Mutating a minibinder against an Hpt domain-containing protein

The binder covers a mostly helical surface on its target, an Hpt domain-containing protein from Gammaproteobacteria. One helical stretch offers valine and leucine side chains, with lysines further along. Another presents histidine, alanine and glycine beside an isoleucine, and the target's C-terminal tail completes the site. All structures here are predictions, and every effect on binding is computed from the modelled interface rather than measured.

Target sequence: MNQNGKSSSDSVAIQLAELQESYILKLDQKLSEILNLWLSSKTSNHSKESMHKLYRAVHAVAGTSSILNITQVSRVCIEIQNILLPMTNGSSDEDQNIALLEDQFKKLDLVFKNRDFNPKPINLNN

Starting binder, 66 residues: DEVDKLFEILVRMLEEEGMDDLVEILKKLKKIINDEEEFLFYMVKMAYFYIPEDELEEFLEEFEEE

The two are predicted to dock like this:
């Protein structure tokens, strides 16, 4: 068998696209889990522990989607984590933060339901 | 090497944070991306998102001295 290696840049691009695609397949579950954690946080009256758990789940998706150039997801998740972080560290204006979170979680739900992930090729020059 | 040392530190920190998906992605990126400067770029991005602020300066100091 001839192992014509092809140019390594083509192989890299294909493998990066496969990595991106593999994570996108997981996004349905991850976003569903985040939305469930948000609903559960309402049941616990937005306890510090529930908001911290939500923050960690959102933070994981925000970072991974950013690294993998899935910007429609990462943008919304970054907004959510920025609201959540002060709520996990101490008291803040809880009612205003909850209202902001509800708006952002509506956006996340739309991204999830519309499958508006719109991933771009991972660009090593960017 | 310094990139390998930073990789080990980042993996350890991510494992302590329970970020198994990110560890797997980082390991795959290390195999896919042969250019150390490009891989370093992705490690810095992960560090900014995942390393607690009090540990982040320690991690970044290794980059700045490079």
């Amino acid at each position: 068998m001839n192992q014509n290696g092809k140019s390594s840049s083509d192989s890299v691009a294909i493998q990066l696209a496969e990595l991106q695609e593999s994570y996108i397949l997981k996004l349905d579950q991850k976003l569903s889990e985040i939305l469930n954690l948000w609903l559960s946080s309402k049941t616990s009256n937005h306890s510090k522990e529930s908001m911290h758990k939500l923050y960690r789940a959102v933070h994981a998706v925000a970072g991974t989607s950013s690294i993998l150039n899935i910007t429609q997801v990462s943008r919304v998740c970054i907004e959510i984590q920025n609201i959540l972080l002060p709520m996990t560290n101490g008291s803040s204006d809880e009612d205003q933060n909850i209202a902001l979170l509800e708006d952002q979680f509506k956006k996340l739900d739309l991204v999830f339901k519309n499958r508006d992930f719109n991933p771009k090729p991972i660009n090593l020059n960017n | 090497d310094e990139v390998d040392k930073l990789f080990e530190i980042l993996v350890r920190m991510l494992e302590e944070e329970g970020m198994d998906d990110l560890v797997e992605i980082l390991k795959k990126l290390k195999k896919i991306i042969n250019d150390e400067e490009e891989f370093l770029f992705y490690m810095v991005k992960m560090a900014y998102f995942y390393i607690p602020e009090d540990e982040l300066e320690e991690f970044l100091e290794e980059f700045e001295e490079e």

In the starting model, the binder's second helix lays I25, K28 and L29 against target L19, and I32 against target V12, Q15 and L16. Its third helix runs from target L124, past I67, to H59 and G63. Each design is compared with the reference, the best sequence so far, which at first is the starting binder. Mutations always refer to the binder.

Design 1, I32→V + F49→H, is predicted to bind worse. In the reference, I32 sits at the end of the second helix, while F49 in the third lies against target H59, G63 and I78. The variant cannot be placed reliably on the target, so its contacts are unknown. Both mutations give up nonpolar surface, which may explain the loss.

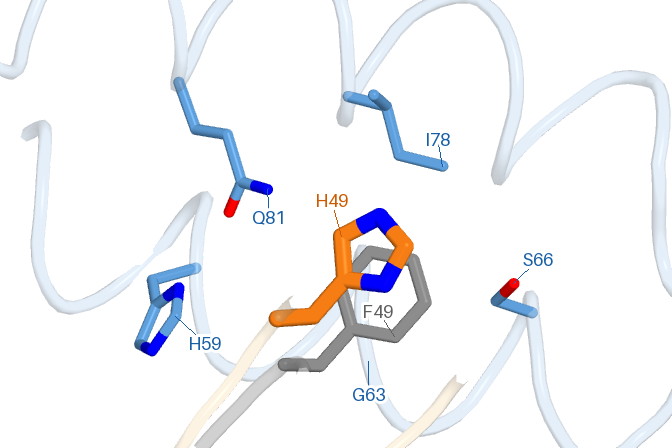
F49→H near target H59, G63 and I78, with the old side chain in gray, the new one in orange and target residues in blue. The close-ups each come from a single predicted structure, whose polar contacts are dashed; the description keeps to bonds found in a majority of the models.

Design 2 carries F41→Y + M46→I + Y50→F, and predicted affinity rises sharply. Position 41 makes no consistent contact before or after, and I46 meets target I67 as the methionine does. Y50 hydrogen-bonds to target T64 and the nearby backbone, whereas F50 simply rests against target H59 and G63. A buried hydroxyl must repay the cost of leaving water, so a plain ring may suit this patch better, though the gain belongs to the three mutations together. This design becomes the reference.

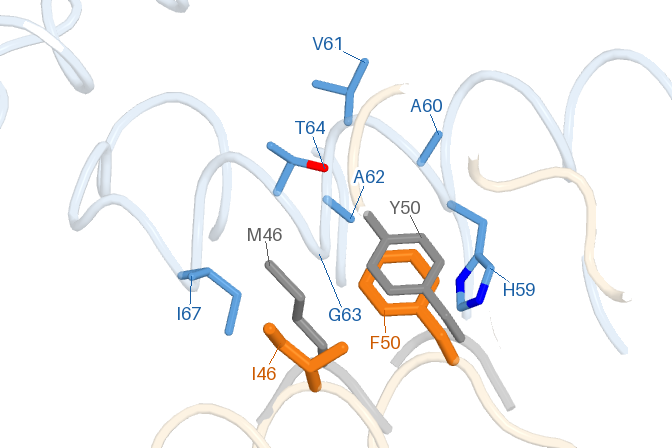
Y50→F and M46→I with target H59, G63, T64 and I67.

Design 3, K28→R + F49→W + F50→R, is expected to reduce affinity greatly. The reference has K28 against target L19, and its phenylalanines at 49 and 50 share target H59 and G63. No dependable arrangement emerges for the variant. Glycine leaves the target helix open to close approach, and a bulkier ring beside a charged arginine plausibly fits that shallow surface poorly.

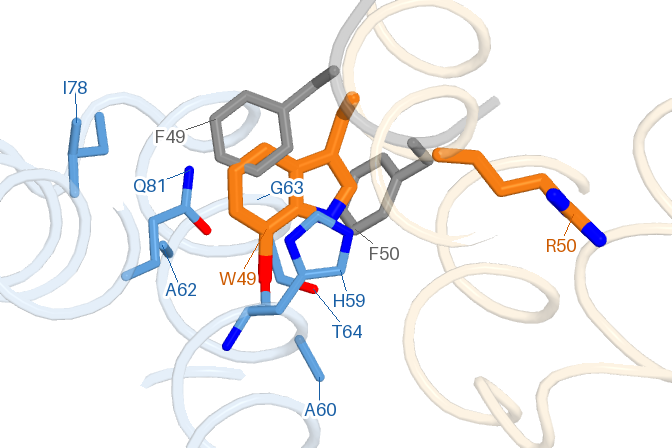
F49→W and F50→R with target H59, A62, G63, I78 and Q81.

With L29→D + F50→L, design 4 is predicted to bind far worse. Binder L29 normally meets target L19, and F50 covers target H59 and G63, but the new complex is too uncertain to read. Aspartate would bring a charge to a leucine contact, and leucine at 50 lacks the ring's flat face. Either could be costly.

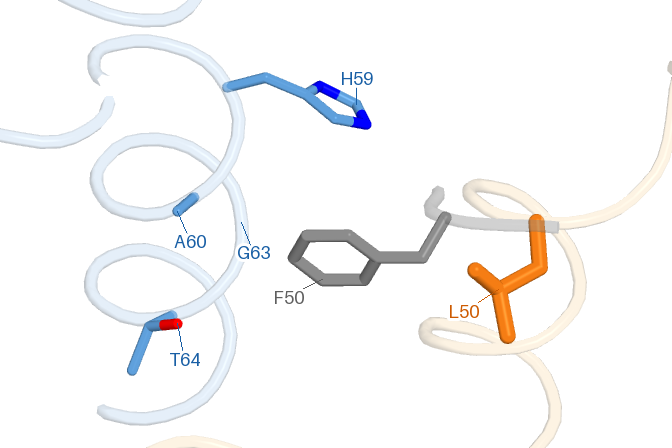
F50→L, laid onto the earlier design's pose, with target H59, A60, G63 and T64.

In design 5, K28→Q + E38→R + Y42→H, predicted affinity falls. Q28 keeps the contact with target L19. R38, however, only grazes target L124 and N125, where the glutamate sits firmly against L124. H42 loses the tyrosine's contact with target I67 and just brushes the tail. Looser packing at this end of the third helix is a likely cause.

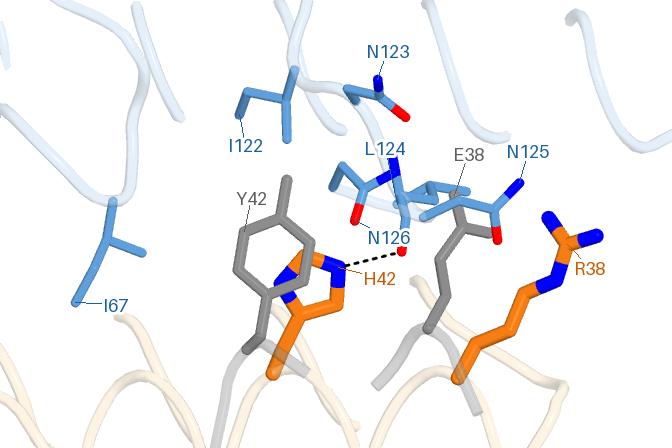
Y42→H and E38→R with target I67 and tail residues I122 to N126.

Design 6, L29→F + E38→N, leaves predicted affinity about the same. F29 reaches beyond target L19 to L16, I67 and L68. N38 stays against target L124 and adds hydrogen bonds to its backbone and to target N126. The contacts do not explain why these additions bring no gain, and design 2 remains the reference.

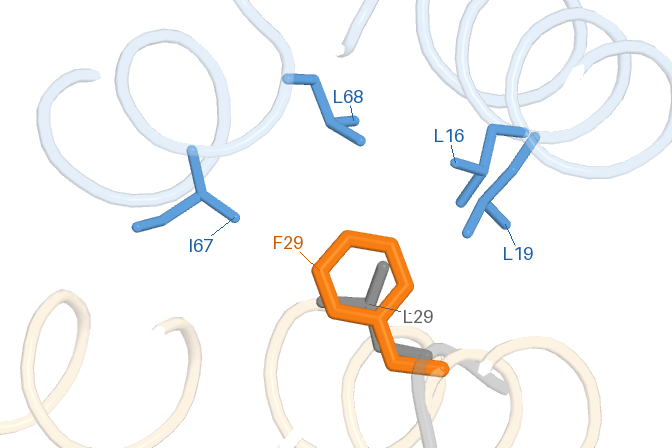
L29→F among target L16, L19, I67 and L68.

Design 7 combines I25→Q + I32→T + F49→E, and predicted affinity falls steeply. In the reference, I25 lies against target L19, Y23 and L68, I32 against target V12, Q15 and L16, and F49 across the patch around target G63. The variant finds no trustworthy docking position. Making all three hydrophobic contacts polar or charged probably removes much of the drive to bury this surface.

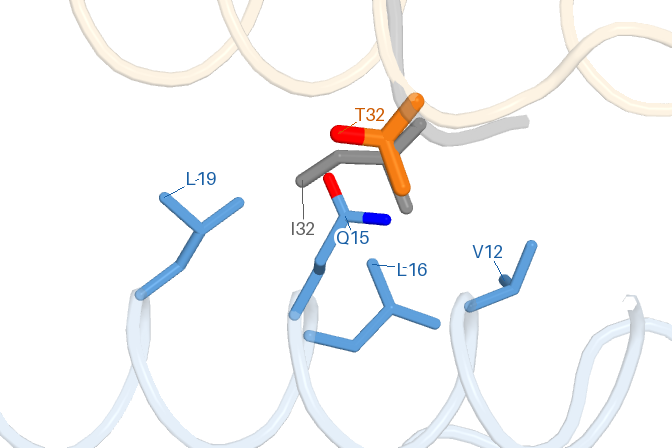
I32→T with target V12, Q15, L16 and L19.

Design 8, L29→D + N34→R, is predicted to bind much worse. Again the model cannot settle where the binder sits. N34 is a loop residue that only skims target V12, whereas L29 makes a nonpolar contact with target L19. Both designs containing D29 fare badly, which points to the cost of burying a carboxylate, although neither tests it alone.

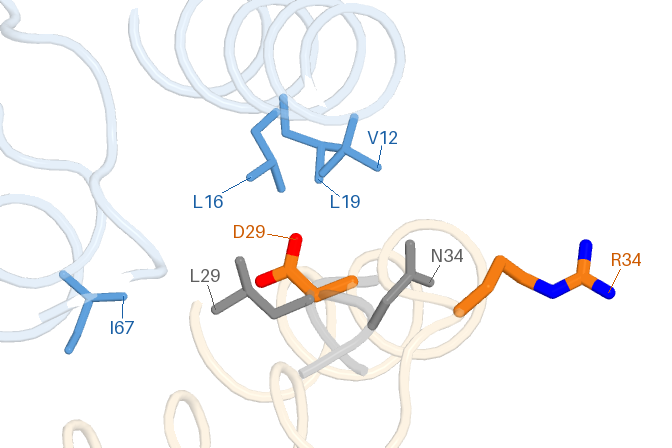
L29→D and N34→R with target V12, L16, L19 and I67.

The pair L22→Q + F50→W in design 9 is expected to reduce affinity substantially. Q22, in the second helix, lightly touches target A60 as well as the leucine's neighbour, target T64. W50 keeps target H59 and G63 and adds A60, while binder I25 gains target T64. These contacts do not account for the loss. The larger ring may fit awkwardly, or glutamine may disturb the binder's own packing.

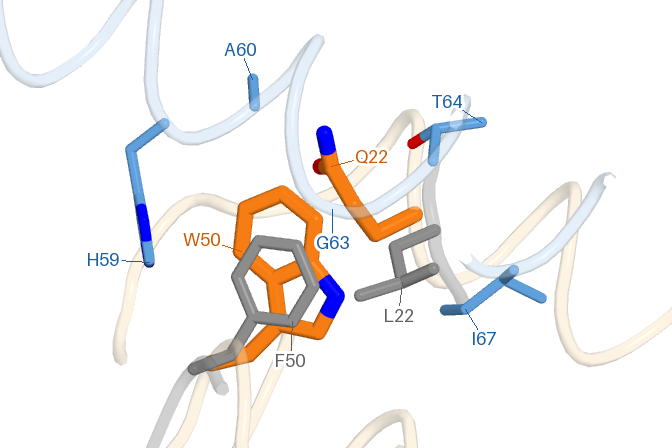
F50→W and L22→Q with target H59, A60, G63 and T64.

Design 10, E38→Q + Y42→M, is predicted to bind better. Q38 lies against target L124 just as the glutamate does, while M42 trades the tyrosine's firmer contacts for glancing ones with target I67, I122 and L124. No added packing explains the improvement, though removing a charge beside a leucine could help. Both mutations pass into the new reference.

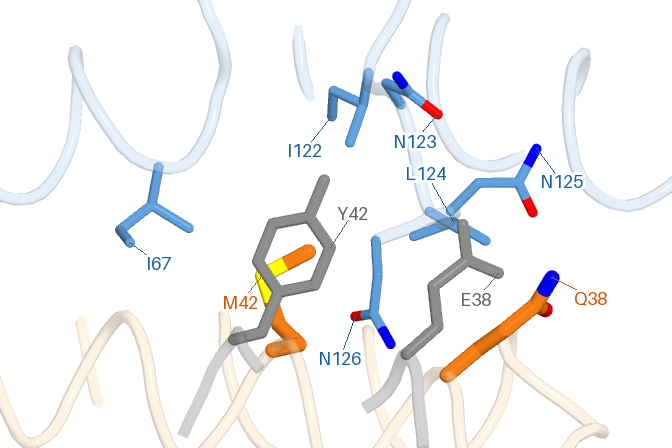
Y42→M and E38→Q with target I67, I122, L124 and N125.

Design 11 introduces M42→I + K45→R, and predicted affinity rises. I42 settles against target L124, which the methionine only brushes. R45 keeps the lysine's contact with target I67 and adds hydrogen bonds to the backbone of target S66 and N123. Binder Y41 also gains a bond to the backbone of target N125. Arginine's broad array of donors may help hold the target's helix and tail together against the binder. This design is now the reference.

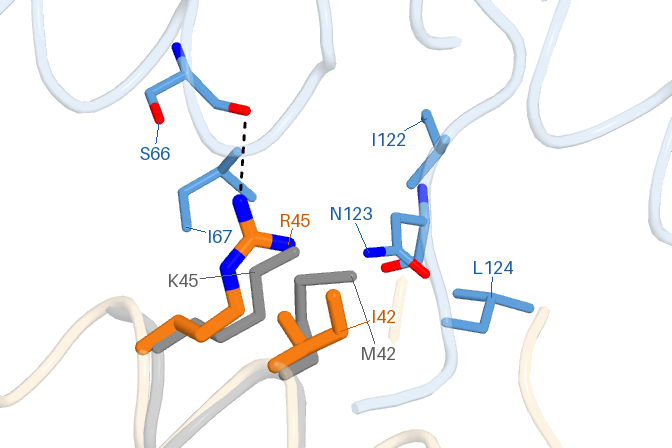
K45→R and M42→I with target S66, I67, N123 and L124.

Design 12, Y41→M + F49→L, is predicted to bind far worse. Y41 lies along the target's tail from N123 to N126, and M41 keeps none of that contact. L49 leaves target H59, A62 and G63 for a faint touch on S66 and Q81. The whole binder shifts: its E17 and M19 pick up target H59, but I42 loses target L124 and R45 loses its bond to target S66. Removing rings from both ends of the helix's contact face seems to unseat it.

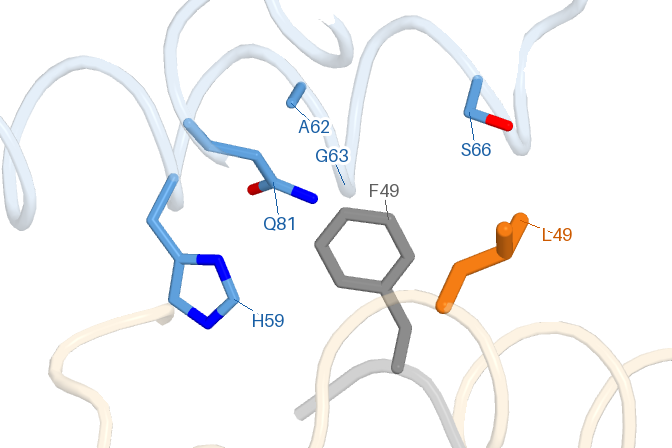
F49→L with target H59, A62, G63, S66 and Q81.

In design 13, Q38→K + R45→Q is expected to reduce affinity. K38 still meets target L124, but Q45 loses the arginine's backbone hydrogen bonds and scarcely reaches target I67. Binder Y41 also lets go of target L124 and N125. This fits the idea that arginine at 45 supports the neighbouring tail contacts, although the new charge at 38 may contribute to the loss.

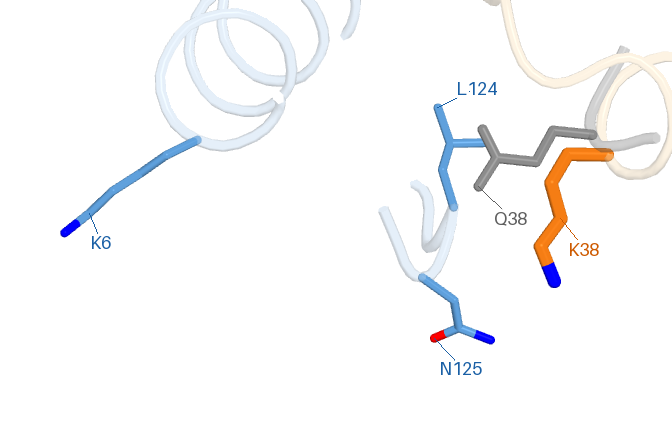
Q38→K with target K6, L124 and N125.

Design 14, M19→F + L22→A, is expected to enhance affinity. From the loop before the second helix, M19 contacts target A60, and F19 extends that to R56 and H59. A22 remains at the fringe of target T64, and binder I25 loses target Y23. The ring probably covers this edge of the site more fully, perhaps with room provided by the smaller alanine. The design replaces design 11 as the reference.

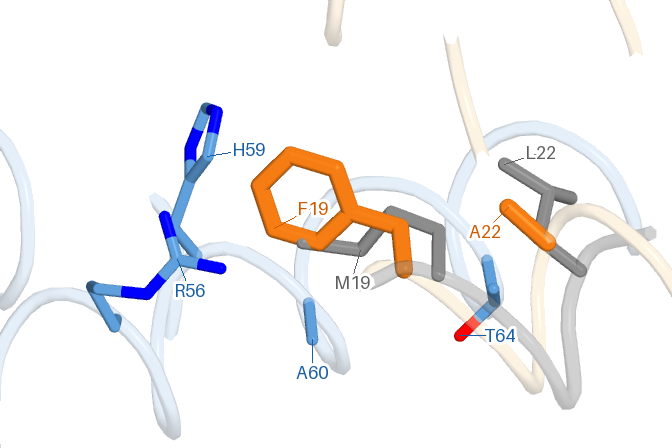
M19→F and L22→A with target R56, H59, A60 and T64.

With F49→Y + F50→Y in design 15, predicted affinity falls. Y49 keeps the backbone hydrogen bond to target H59, and Y50 adds bonds to the backbone of target A60 and T64. Binder I25 gains target Y23 and T64. Both rings stay over target G63, yet neither now rests against H59. The new bonds apparently fail to repay the lost packing and the burial of hydroxyls, a reading consistent with design 2.

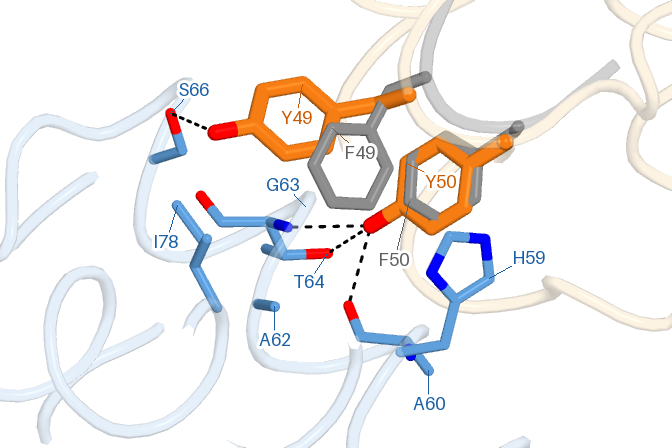
F49→Y and F50→Y with target H59, A60, A62, G63 and T64.

Design 16, K28→Q + F49→I, is predicted to bind about as well as the reference. Q28 preserves the contact with target L19. I49 retains the backbone bond to target H59 and the contact with G63, exchanging its packing against H59 and A62 for I67. A ring at 49 therefore appears dispensable here, and the loss in design 12 may owe more to Y41→M or to leucine's different shape. Neither mutation is kept.

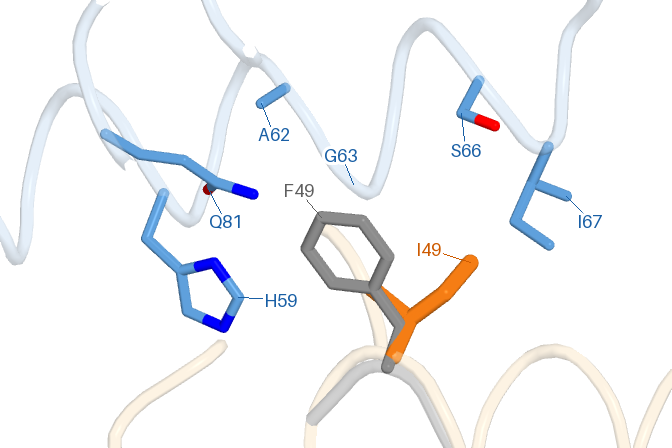
F49→I with target H59, A62, G63 and I67.

Design 17 carries I42→M + F63→V, and predicted affinity is essentially unchanged. Either side chain at 42 lies against target L124, and binder position 63, in the fourth helix, has no lasting contact with the target. The tolerance for methionine hints that K45→R supplies much of the gain in design 11, though the surrounding sequence differs. The reference stands.

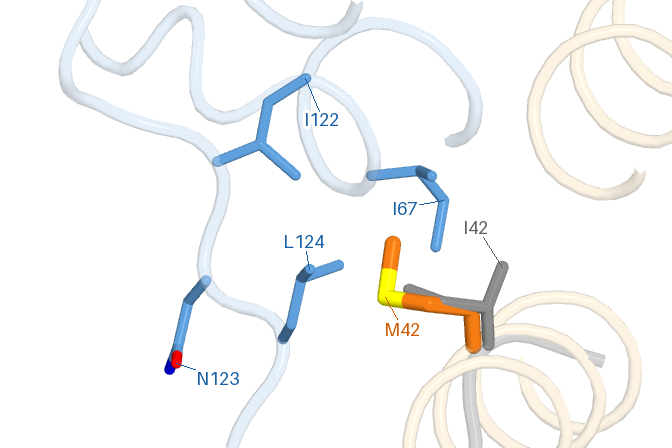
I42→M with target I67, I122, N123 and L124.

The best design overall is design 14, which has a confidently modelled interface and is predicted to bind far better than the starting binder. It differs from the start by M19→F + L22→A + E38→Q + F41→Y + Y42→I + K45→R + M46→I + Y50→F.

Final sequence: DEVDKLFEILVRMLEEEGFDDAVEILKKLKKIINDEEQFLYIMVRIAYFFIPEDELEEFLEEFEEE

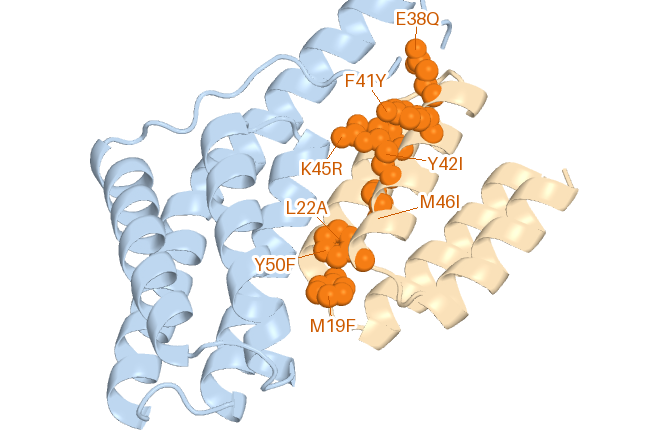
The whole final complex, with the target in pale blue, the binder in pale orange and side chains that differ from the start as orange spheres.

Because the mutations come in groups, preferences at single positions are inferences. The predictions favor nonpolar cover for target H59, A60 and G63: phenylalanine at binder 50, phenylalanine or isoleucine at 49, and phenylalanine at 19 paired with alanine at 22. They also favor hydrophobic side chains at binder 25, 29 and 32 around target L19, flanked in the final model by salt bridges from binder D21 and E24 to target K30 and K26. Toward target I67 and the tail, the favored binder has glutamine at 38, tyrosine at 41, isoleucine or methionine at 42, isoleucine at 46, and arginine at 45 to reach the target backbone. The predictions argue against charges at binder 29, 49 or 50, against replacing Y41 or R45, and against trading the plain ring at 50 for extra bulk or hydrogen bonds.